Mutating a minibinder against a carrier domain-containing protein

The target was a carrier domain-containing protein from Bacillota.

Target sequence: MLEKLKKIVIKHARKKVTENELTENTDLVKDLCYESINVVQLMADFEANFDFVFEDDEIDFDVICNFGKLSKFVQMKVEANATKQ

Starting binder sequence: SAEERVRAILRIARRLLMKIIDEVFENLGASDEAKEAAKEYAKSEYEEVAKHLKEEHIDDEISELIDRLLKAFIAEVDAQ

Modelled complex:
């Protein structure tokens, strides 16, 4: 999960960045130069690659633009969706 | 599929724009009435852009729309 998540984040970054530069506190806007469209593209790719939908109350800039919080959120959605156990 | 991706982008962009408007207007101390008016204007502008989007241009068109609306809203609040 984390490797695929990192690749998608890097794919939409507006500067060249490697996976080892992504930390728990990486700010997608400030550190990776994300603009609004990059956030939209990121979220759409997450829905397609991880098979979940961002709900209206789940679109939160504090979560989405913080790599650590984003990673935890996606992991939670994948776990809720992927398992019936 | 490419069509499902376009629909997801449009849905997410509309929701993101509404969240941006809420945060900008809240930080500026605008009334709830002003926020709702801005959201309705943005929704109407978004729908006009969405009617004519081609899949290959959607990223640029959405980015330009968001930037244009934010600049207009900030200027309107500053003029008040």
């Amino acid at each position: 999960m984390l490797e695929k998540l990192k690749k998608i984040v890097i794919k939409h970054a507006r500067k060249k960045v490697t996976e080892n530069e992504l930390t728990e506190n990486t700010d997608l806007v400030k550190d990776l130069c994300y603009e609004s469209i990059n956030v939209v593209q990121l979220m759409a790719d997450f829905e397609a690659n991880f098979d979940f939908v961002f709900e209206d109350d789940e679109i939160d800039f504090d979560v989405i633009c913080n790599f650590g919080k984003l990673s935890k959120f996606v992991q939670m959605k994948v776990e809720a969706n992927a398992t019936k156990q | 599929s490419a069509e499902e991706r376009v629909r997801a982008i449009l849905r997410i962009a509309r929701r993101l724009l509404m969240k941006i408007i809420d945060e900008v207007f809240e930080n500026l101390g605008a009334s709830d009435e002003a926020k709702e008016a801005a959201k309705e204007y943005a929704k109407s502008e978004y729908e006009e852009v969405a009617k004519h989007l081609k899949e290959e241009h959607i990223d640029d068109e959405i980015s330009e729309l968001i930037d244009r609306l934010l600049k207009a809203f900030i200027a309107e609040v500053d003029a008040q």

Every structure and binding outcome described here was computed, and none was measured in an experiment.

The first variant combined R15G and I20L in helix 1 of the starting binder. Arg15 had formed a salt bridge with the target's Asp56, hydrogen-bonded to its Phe54 backbone and rested against its Ile59, while Ile20 had touched its Phe61. On a first look at the prediction, the pair seemed to help binding, and it became the running best. Leu20 kept the Phe61 contact, whereas Gly15 only grazed Ile59. The arginine's polar bonds thus appeared dispensable, though the contacts did not explain the gain.

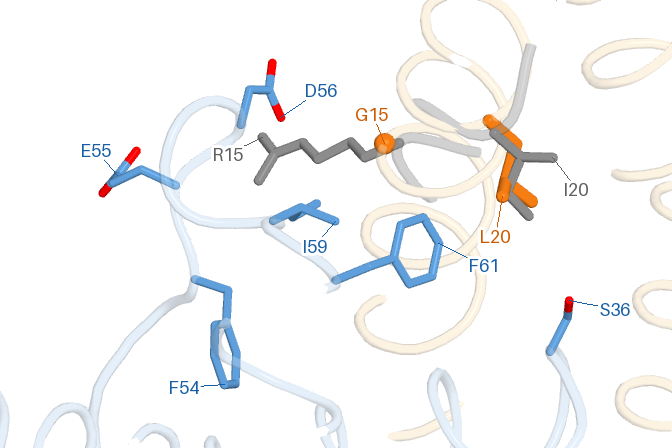
R15G and I20L near target Phe54, Asp56, Ile59 and Phe61, with old side chains in gray, new ones in orange and target residues in blue. Dashes in these pictures mark polar contacts in a single prediction; the text counts only contacts that most of the models share.

The next variant carried I12V and A13D. The binder's Ile12 had lain against Val40, Met43 and Ala44 of a target helix, along with Glu47, and Ala13 had met Val40. The computed comparison placed the pair far below the running best, and no reliable bound arrangement emerged. Valine may have underfilled this largely nonpolar patch, or aspartate may have pressed a charge against Val40.

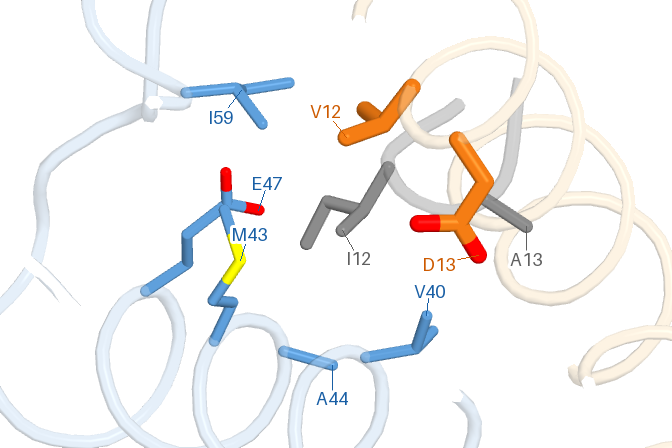
I12V and A13D overlaid on the earlier design's pose, beside target Val40, Met43, Ala44 and Glu47.

R5H and L16W altered two more positions in helix 1. Arg5 had paired with the target's Asp45, and Leu16 had touched its Ser36 and Phe61. Engineered into the running best, the mutations roughly preserved predicted binding and were not kept. His5 had no lasting contact, but Trp16 hydrogen-bonded to Ser36 and spread across target Val39, Val40, Ile59 and Phe61, while the binder's Ile9 gained target Gln41 and Ala44. Position 16 seemed to have room for a large ring, whose contacts may have offset the lost salt bridge.

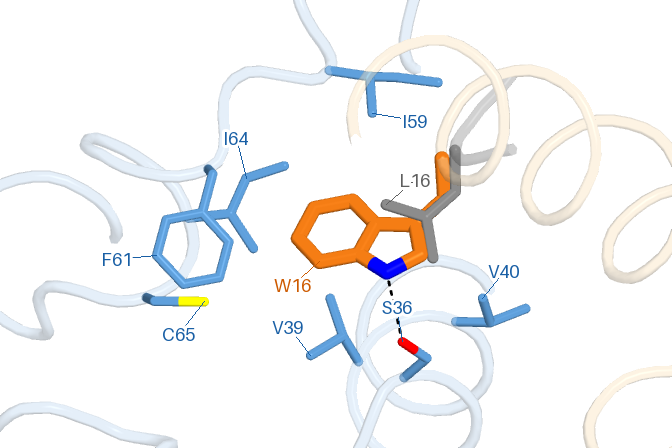
L16W among target Ser36, Val39, Val40, Ile59 and Phe61.

I12V was then paired with D59M. Ile12 had covered the target's Met43 patch, and the binder's Asp59, in helix 3, had leaned on target Ile37 and hydrogen-bonded to target Gln41. In terms of predicted binding, the pair made the binder far inferior to the running best. Its position on the target became uncertain. Valine's presence in a second poor variant cast suspicion on shortening residue 12, but methionine also could not replace the aspartate's hydrogen bond.

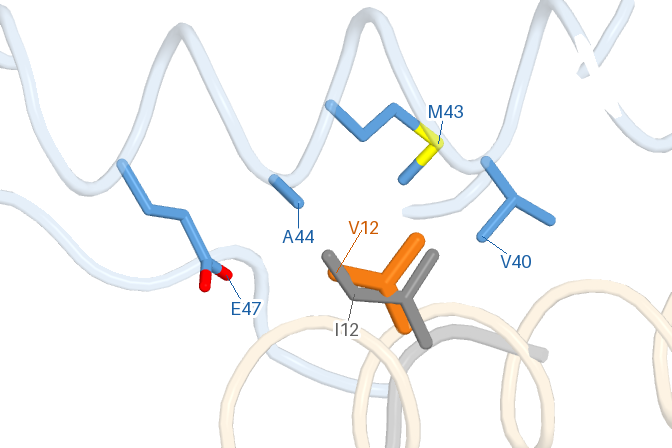
I12V facing target Val40, Met43, Ala44 and Glu47.

D59S and S63D both fell in binder helix 3, where Asp59 had engaged the target's Gln41 and both residues had touched its Ile37. Carrying them, the binder was predicted to interact more weakly than the running best, and it could not be docked with confidence. Ser59 was perhaps too short to reach Gln41, and Asp63 would have put a charge beside the hydrocarbon side chain of Ile37.

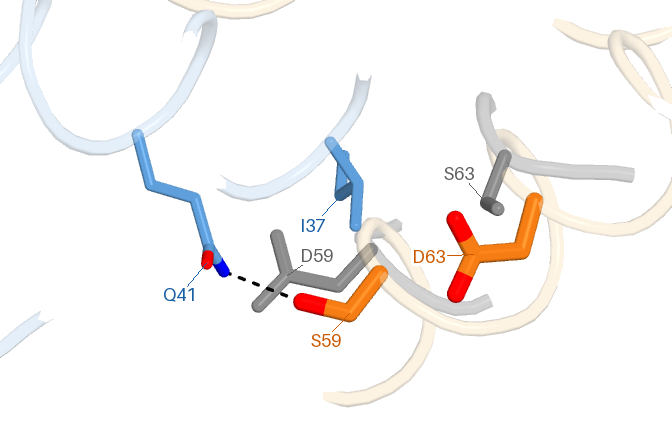
D59S and S63D beside target Ile37 and Gln41.

Another variant combined A8H and I12W. The binder's Ala8 had only brushed target Ala44 and Glu47, next to the patch occupied by Ile12. The prediction suggested that the pair hurt binding badly, and it yielded no dependable complex. Two bulky rings, one helical turn apart, probably held the binder helix away from the target helix.

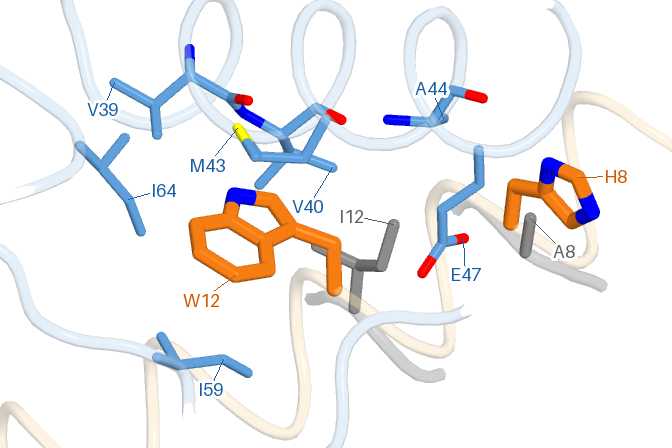
I12W and A8H near target Val40, Met43, Ala44 and Glu47.

R11K, E23T and S63Q were introduced together. The binder's Arg11 had formed a salt bridge with target Glu47, Glu23 had rested on target Phe61, and Ser63 on target Ile37. Modelling against the target placed this variant far below the running best, with no trustworthy binding mode. Lysine keeps the charge but lacks arginine's broad hydrogen-bonding group, and glutamine may have crowded Ile37. The three effects could not be separated.

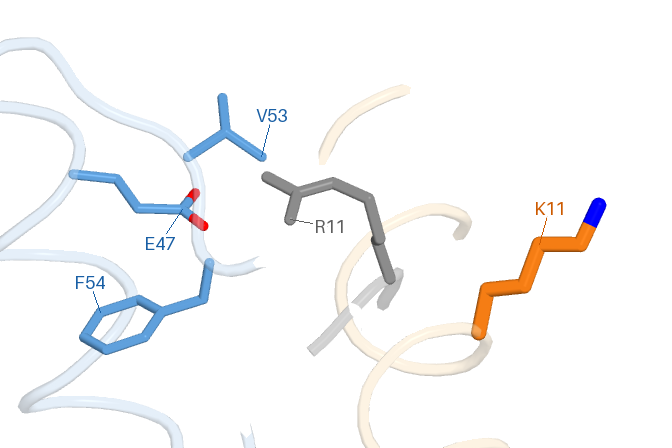
R11K overlaid on the earlier design's pose, near target Glu47, Val53 and Phe54.

I12L came with D78E. Ile12 had contacted the target's Val40, Met43, Ala44 and Glu47, while Asp78, near the binder's C-terminus, had no regular partner. Built into the running best, the mutations tightened predicted binding, and both were carried forward. Leu12 exchanged Val40 for target Phe54, and the binder's Leu16 picked up target Val40 and Ile59. Since Glu78 stayed off the interface, leucine was the likelier cause. It has the same volume as isoleucine but branches farther from the backbone, which may have suited the space toward Phe54.

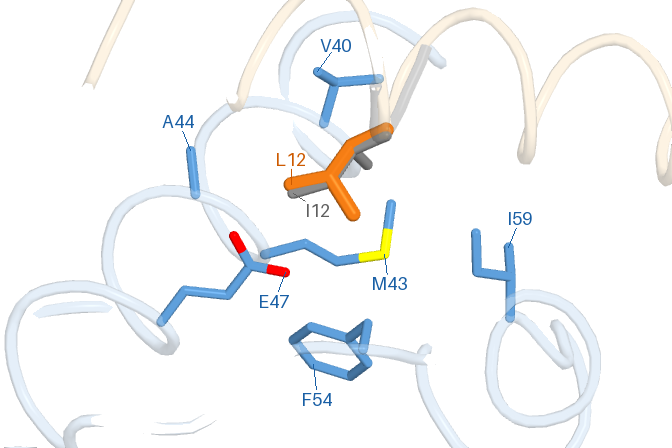
I12L among target Val40, Met43, Ala44, Glu47 and Phe54.

L16F was tested with A42V. The binder's Leu16 now touched target Ser36, Val39, Val40, Ile59 and Phe61, whereas Ala42, in binder helix 2, lay away from the interface. For target binding, the pair presumably made the binder inferior to the running best. Phe16 kept all those partners except Ile59. The binder's Ile9 also lost target Val40, and its Asp59 lost target Ile37. Either the ring or the larger Val42 might have shifted the binder's helices.

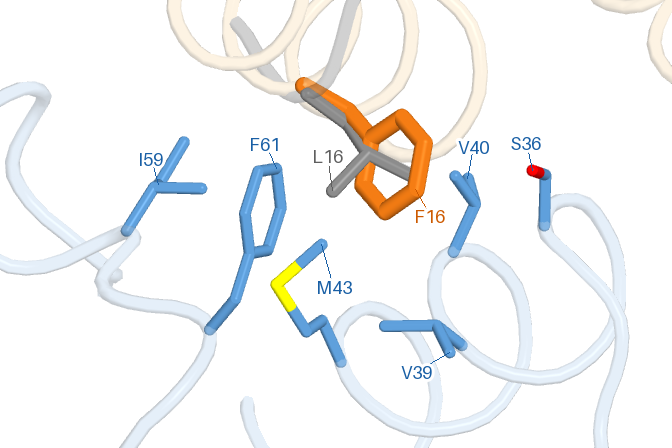
L16F beside target Ser36, Val39, Val40, Ile59 and Phe61.

L16F appeared again, this time with I66L and L70E in helix 3. Leu16 had occupied the same site, Ile66 had touched the target's Ser36, and Leu70 had made no persistent contact. With these three mutations, the binder formed a stronger predicted interaction and became the running best. Phe16 had the same partners as in the previous variant, Leu66 stayed on Ser36, and Glu70 added a hydrogen bond to that serine. Binder Ala13 and Asp59 eased away from target Val40 and Ile37, respectively. A carboxylate is a good acceptor for a serine hydroxyl, so the new bond plausibly helped. The worth of Phe16 itself remained unclear, because its companions differed between the two variants.

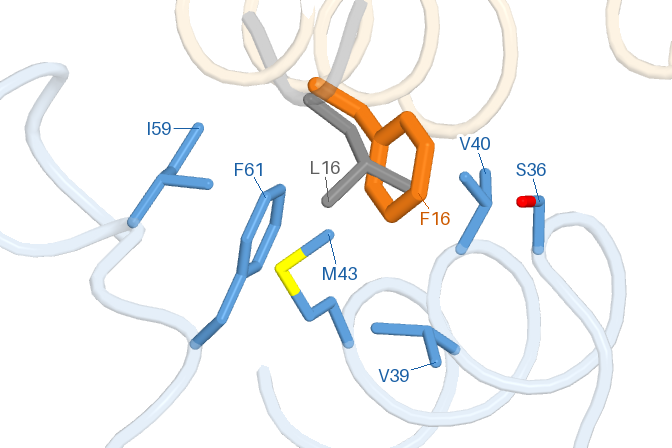
L16F with target Ser36, Val39, Val40, Met43 and Phe61 around it.

A8V and L66H followed. The binder's Ala8 had skimmed target Ala44 and Glu47, and Leu66 had lain against target Ser36. At a glance, the modelled pair seemed to hurt binding. Yet Val8 settled on Ala44, His66 hydrogen-bonded to Ser36, binder Arg5 bonded to target Gln41 and Asp45, and binder Ala13 regained target Val40. These added contacts did not account for the decline, although partly burying a polar histidine may have carried a cost.

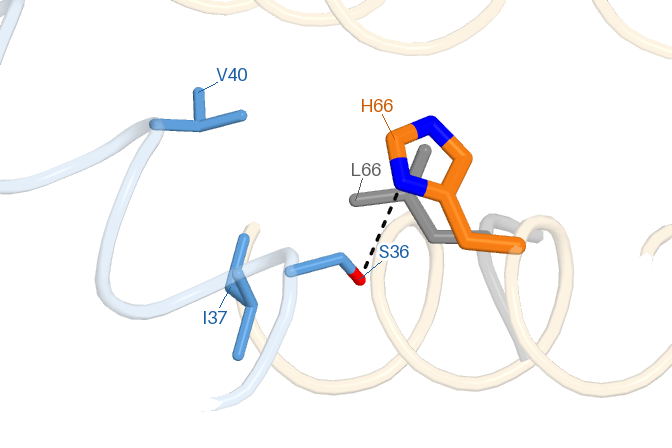
L66H near target Ser36, Ile37 and Val40.

E4A and D60E changed binder residues in helices 1 and 3, neither of which had consistently touched the target. The calculation placed the pair above the running best, and both were retained. The new side chains also stayed clear of the target, although the binder's Lys19 gained a contact with target Ile59. Any benefit was probably indirect, perhaps because alanine and glutamate both favor helices.

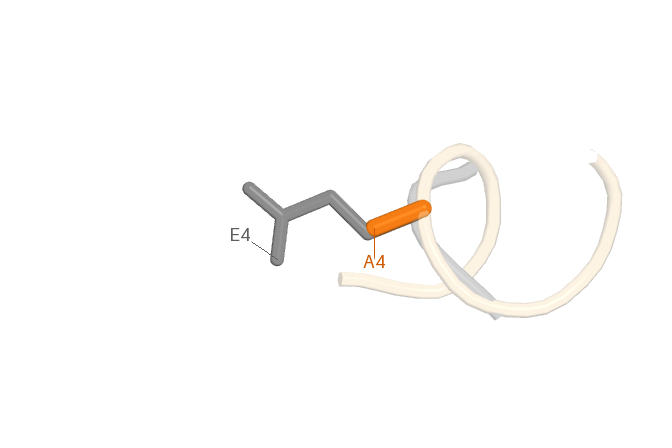
E4A, with no target residue close enough to be drawn.

A8D, L12M and A13I were clustered in binder helix 1. Leu12 had met the target's Met43, Ala44, Glu47 and Phe54, while Ala8 had lightly touched Ala44 and Glu47, and Ala13 had just reached Val40. Introduced into the running best, the mutations greatly loosened predicted binding, leaving no well-defined complex. Asp8 may have repelled Glu47, Ile13 may have crowded Val40, and flexible Met12 may have fitted less snugly than leucine.

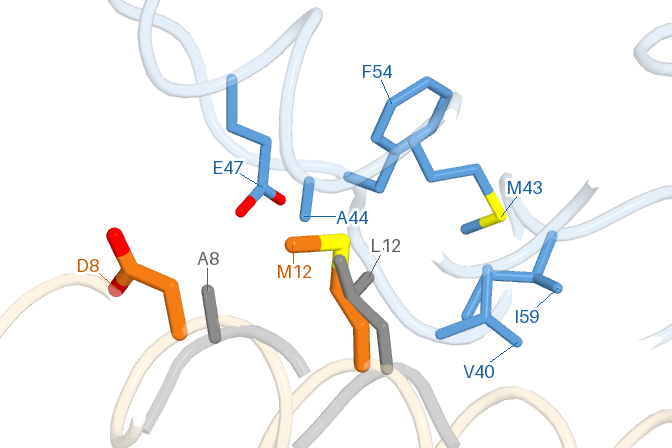
L12M and A8D near target Val40, Met43, Ala44, Glu47 and Phe54.

K71A and V77A trimmed two residues in binder helix 3 that had no stable target contact. As to binding, they were expected to leave the binder on par with the running best, and they were not adopted. Neither alanine reached the target, consistent with these positions contributing little to recognition.

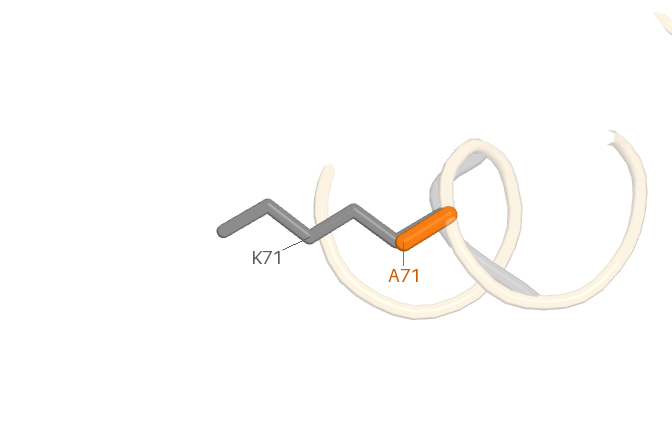
K71A, with no target residue near enough to be shown.

F16A was combined with I62L. The binder's Phe16 had spanned target Ser36, Val39, Val40 and Phe61, and Ile62 had touched target Ile37. Bearing both, the binder made a far weaker modelled interaction than the running best. Leu62 kept Ile37, but Ala16 retained only Phe61. Although binder Ala13 gained target Val40, Lys19 and Leu20 lost target Phe61, and Ile9 lost target Ala44. Removing the ring probably left a cavity that unsettled the neighboring packing.

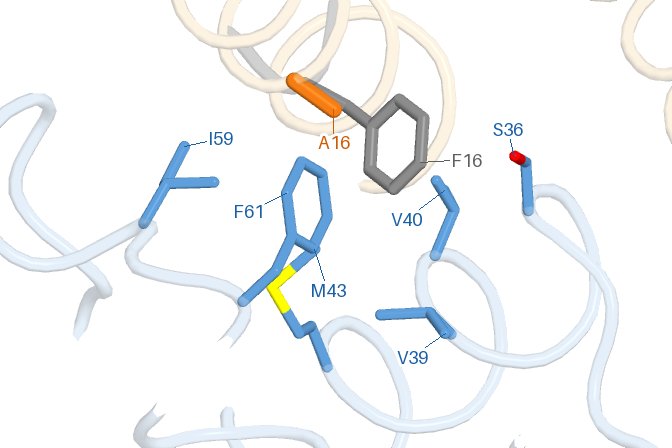
F16A opposite target Ser36, Val39, Val40 and Phe61.

E23V and A34K came next. The binder's Glu23 had rested against target Phe61, and Ala34, in helix 2, had been out of contact. The pair seemed binding-neutral in the prediction, so the running best stood. Val23 still touched Phe61, and Lys34 found no partner. The contact at position 23 apparently relied on the side chain's carbon atoms more than on its charge.

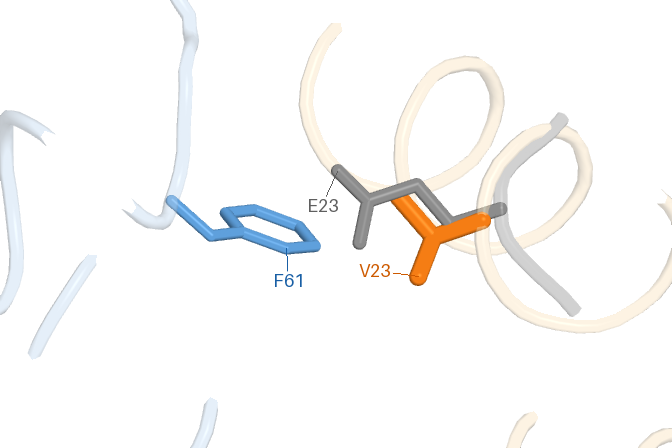
E23V beside target Phe61.

L12W and E70P altered the binder's leucine on the target's Met43 and Phe54 patch and its glutamate bonded to target Ser36. Computation placed the pair far below the running best. Trp12 reached target Met43, Phe54, Ile59 and Ile64 and hydrogen-bonded to Glu47, but it lost Ala44, and Pro70 lost Ser36. Despite new contacts from binder Arg5, Ala8 and Lys19, Leu20 and Glu23 left target Phe61, and Ile9 left Ala44. The large ring may have displaced helix 1, while proline, which lacks a backbone amide hydrogen, may have distorted helix 3.

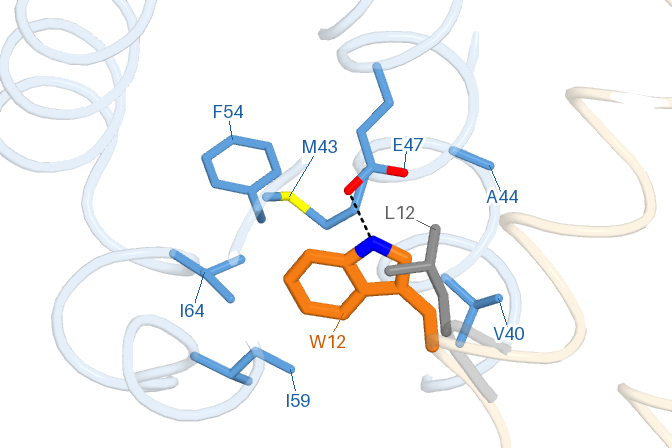
L12W among target Met43, Glu47, Phe54, Ile59 and Ile64.

R5H was paired with A13R. The binder's Arg5 and Ala13 had made only glancing contact with target Gln41 and Val40, respectively. Placed in the running best, the mutations sharply loosened predicted binding, and no convincing complex formed. Because R5H had been tolerated in an earlier variant, Arg13 was the likelier cause. Like aspartate and isoleucine before it, arginine may have been too large for the space beside Val40.

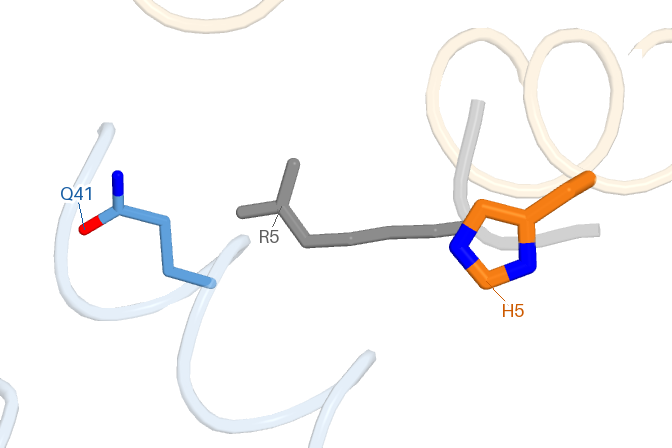
R5H overlaid on the earlier design's pose, near target Gln41.

The best design overall carried E4A, I12L, R15G, L16F, I20L, D60E, I66L, L70E and D78E. It was predicted to bind far better than the starting design, with a confidently modelled interface.

Final binder sequence: SAEARVRAILRLARGFLMKLIDEVFENLGASDEAKEAAKEYAKSEYEEVAKHLKEEHIDEEISELLDRLEKAFIAEVEAQ

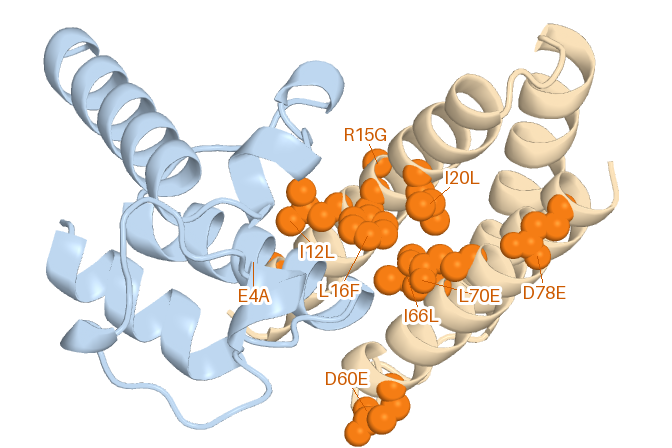
The whole final complex, with the target in pale blue, the binder in pale orange and side chains that differ from the start as orange spheres.

The predictions favored a binder that laid a nonpolar stripe of helix 1 along the target, with Ile9 on Val40 and Ala44, Leu12 on Met43 and Phe54, and a large hydrophobic residue at position 16 over Val39, Val40 and Phe61. Leucine, phenylalanine and tryptophan all appeared workable at 16. Binder residues 19, 20 and 23 extended the cover over target Phe61. The favored designs also kept small side chains at binder positions 8 and 13, and set Ile62 and Ser63 against target Ile37 and Leu66 against target Ser36. Their polar links joined binder Arg11, Asp59 and Glu70 to target Glu47, Gln41 and Ser36, respectively, with no need for the original salt bridge from position 15.

Since mutations were always tested in groups, the case against any one was provisional. The predictions nevertheless argued against valine or tryptophan at binder position 12, larger or charged residues at 8 and 13, alanine at 16, replacing Asp59 or Ser63, and proline at 70. They favored side chains sized to fit the target's nonpolar surface over those that merely added contacts.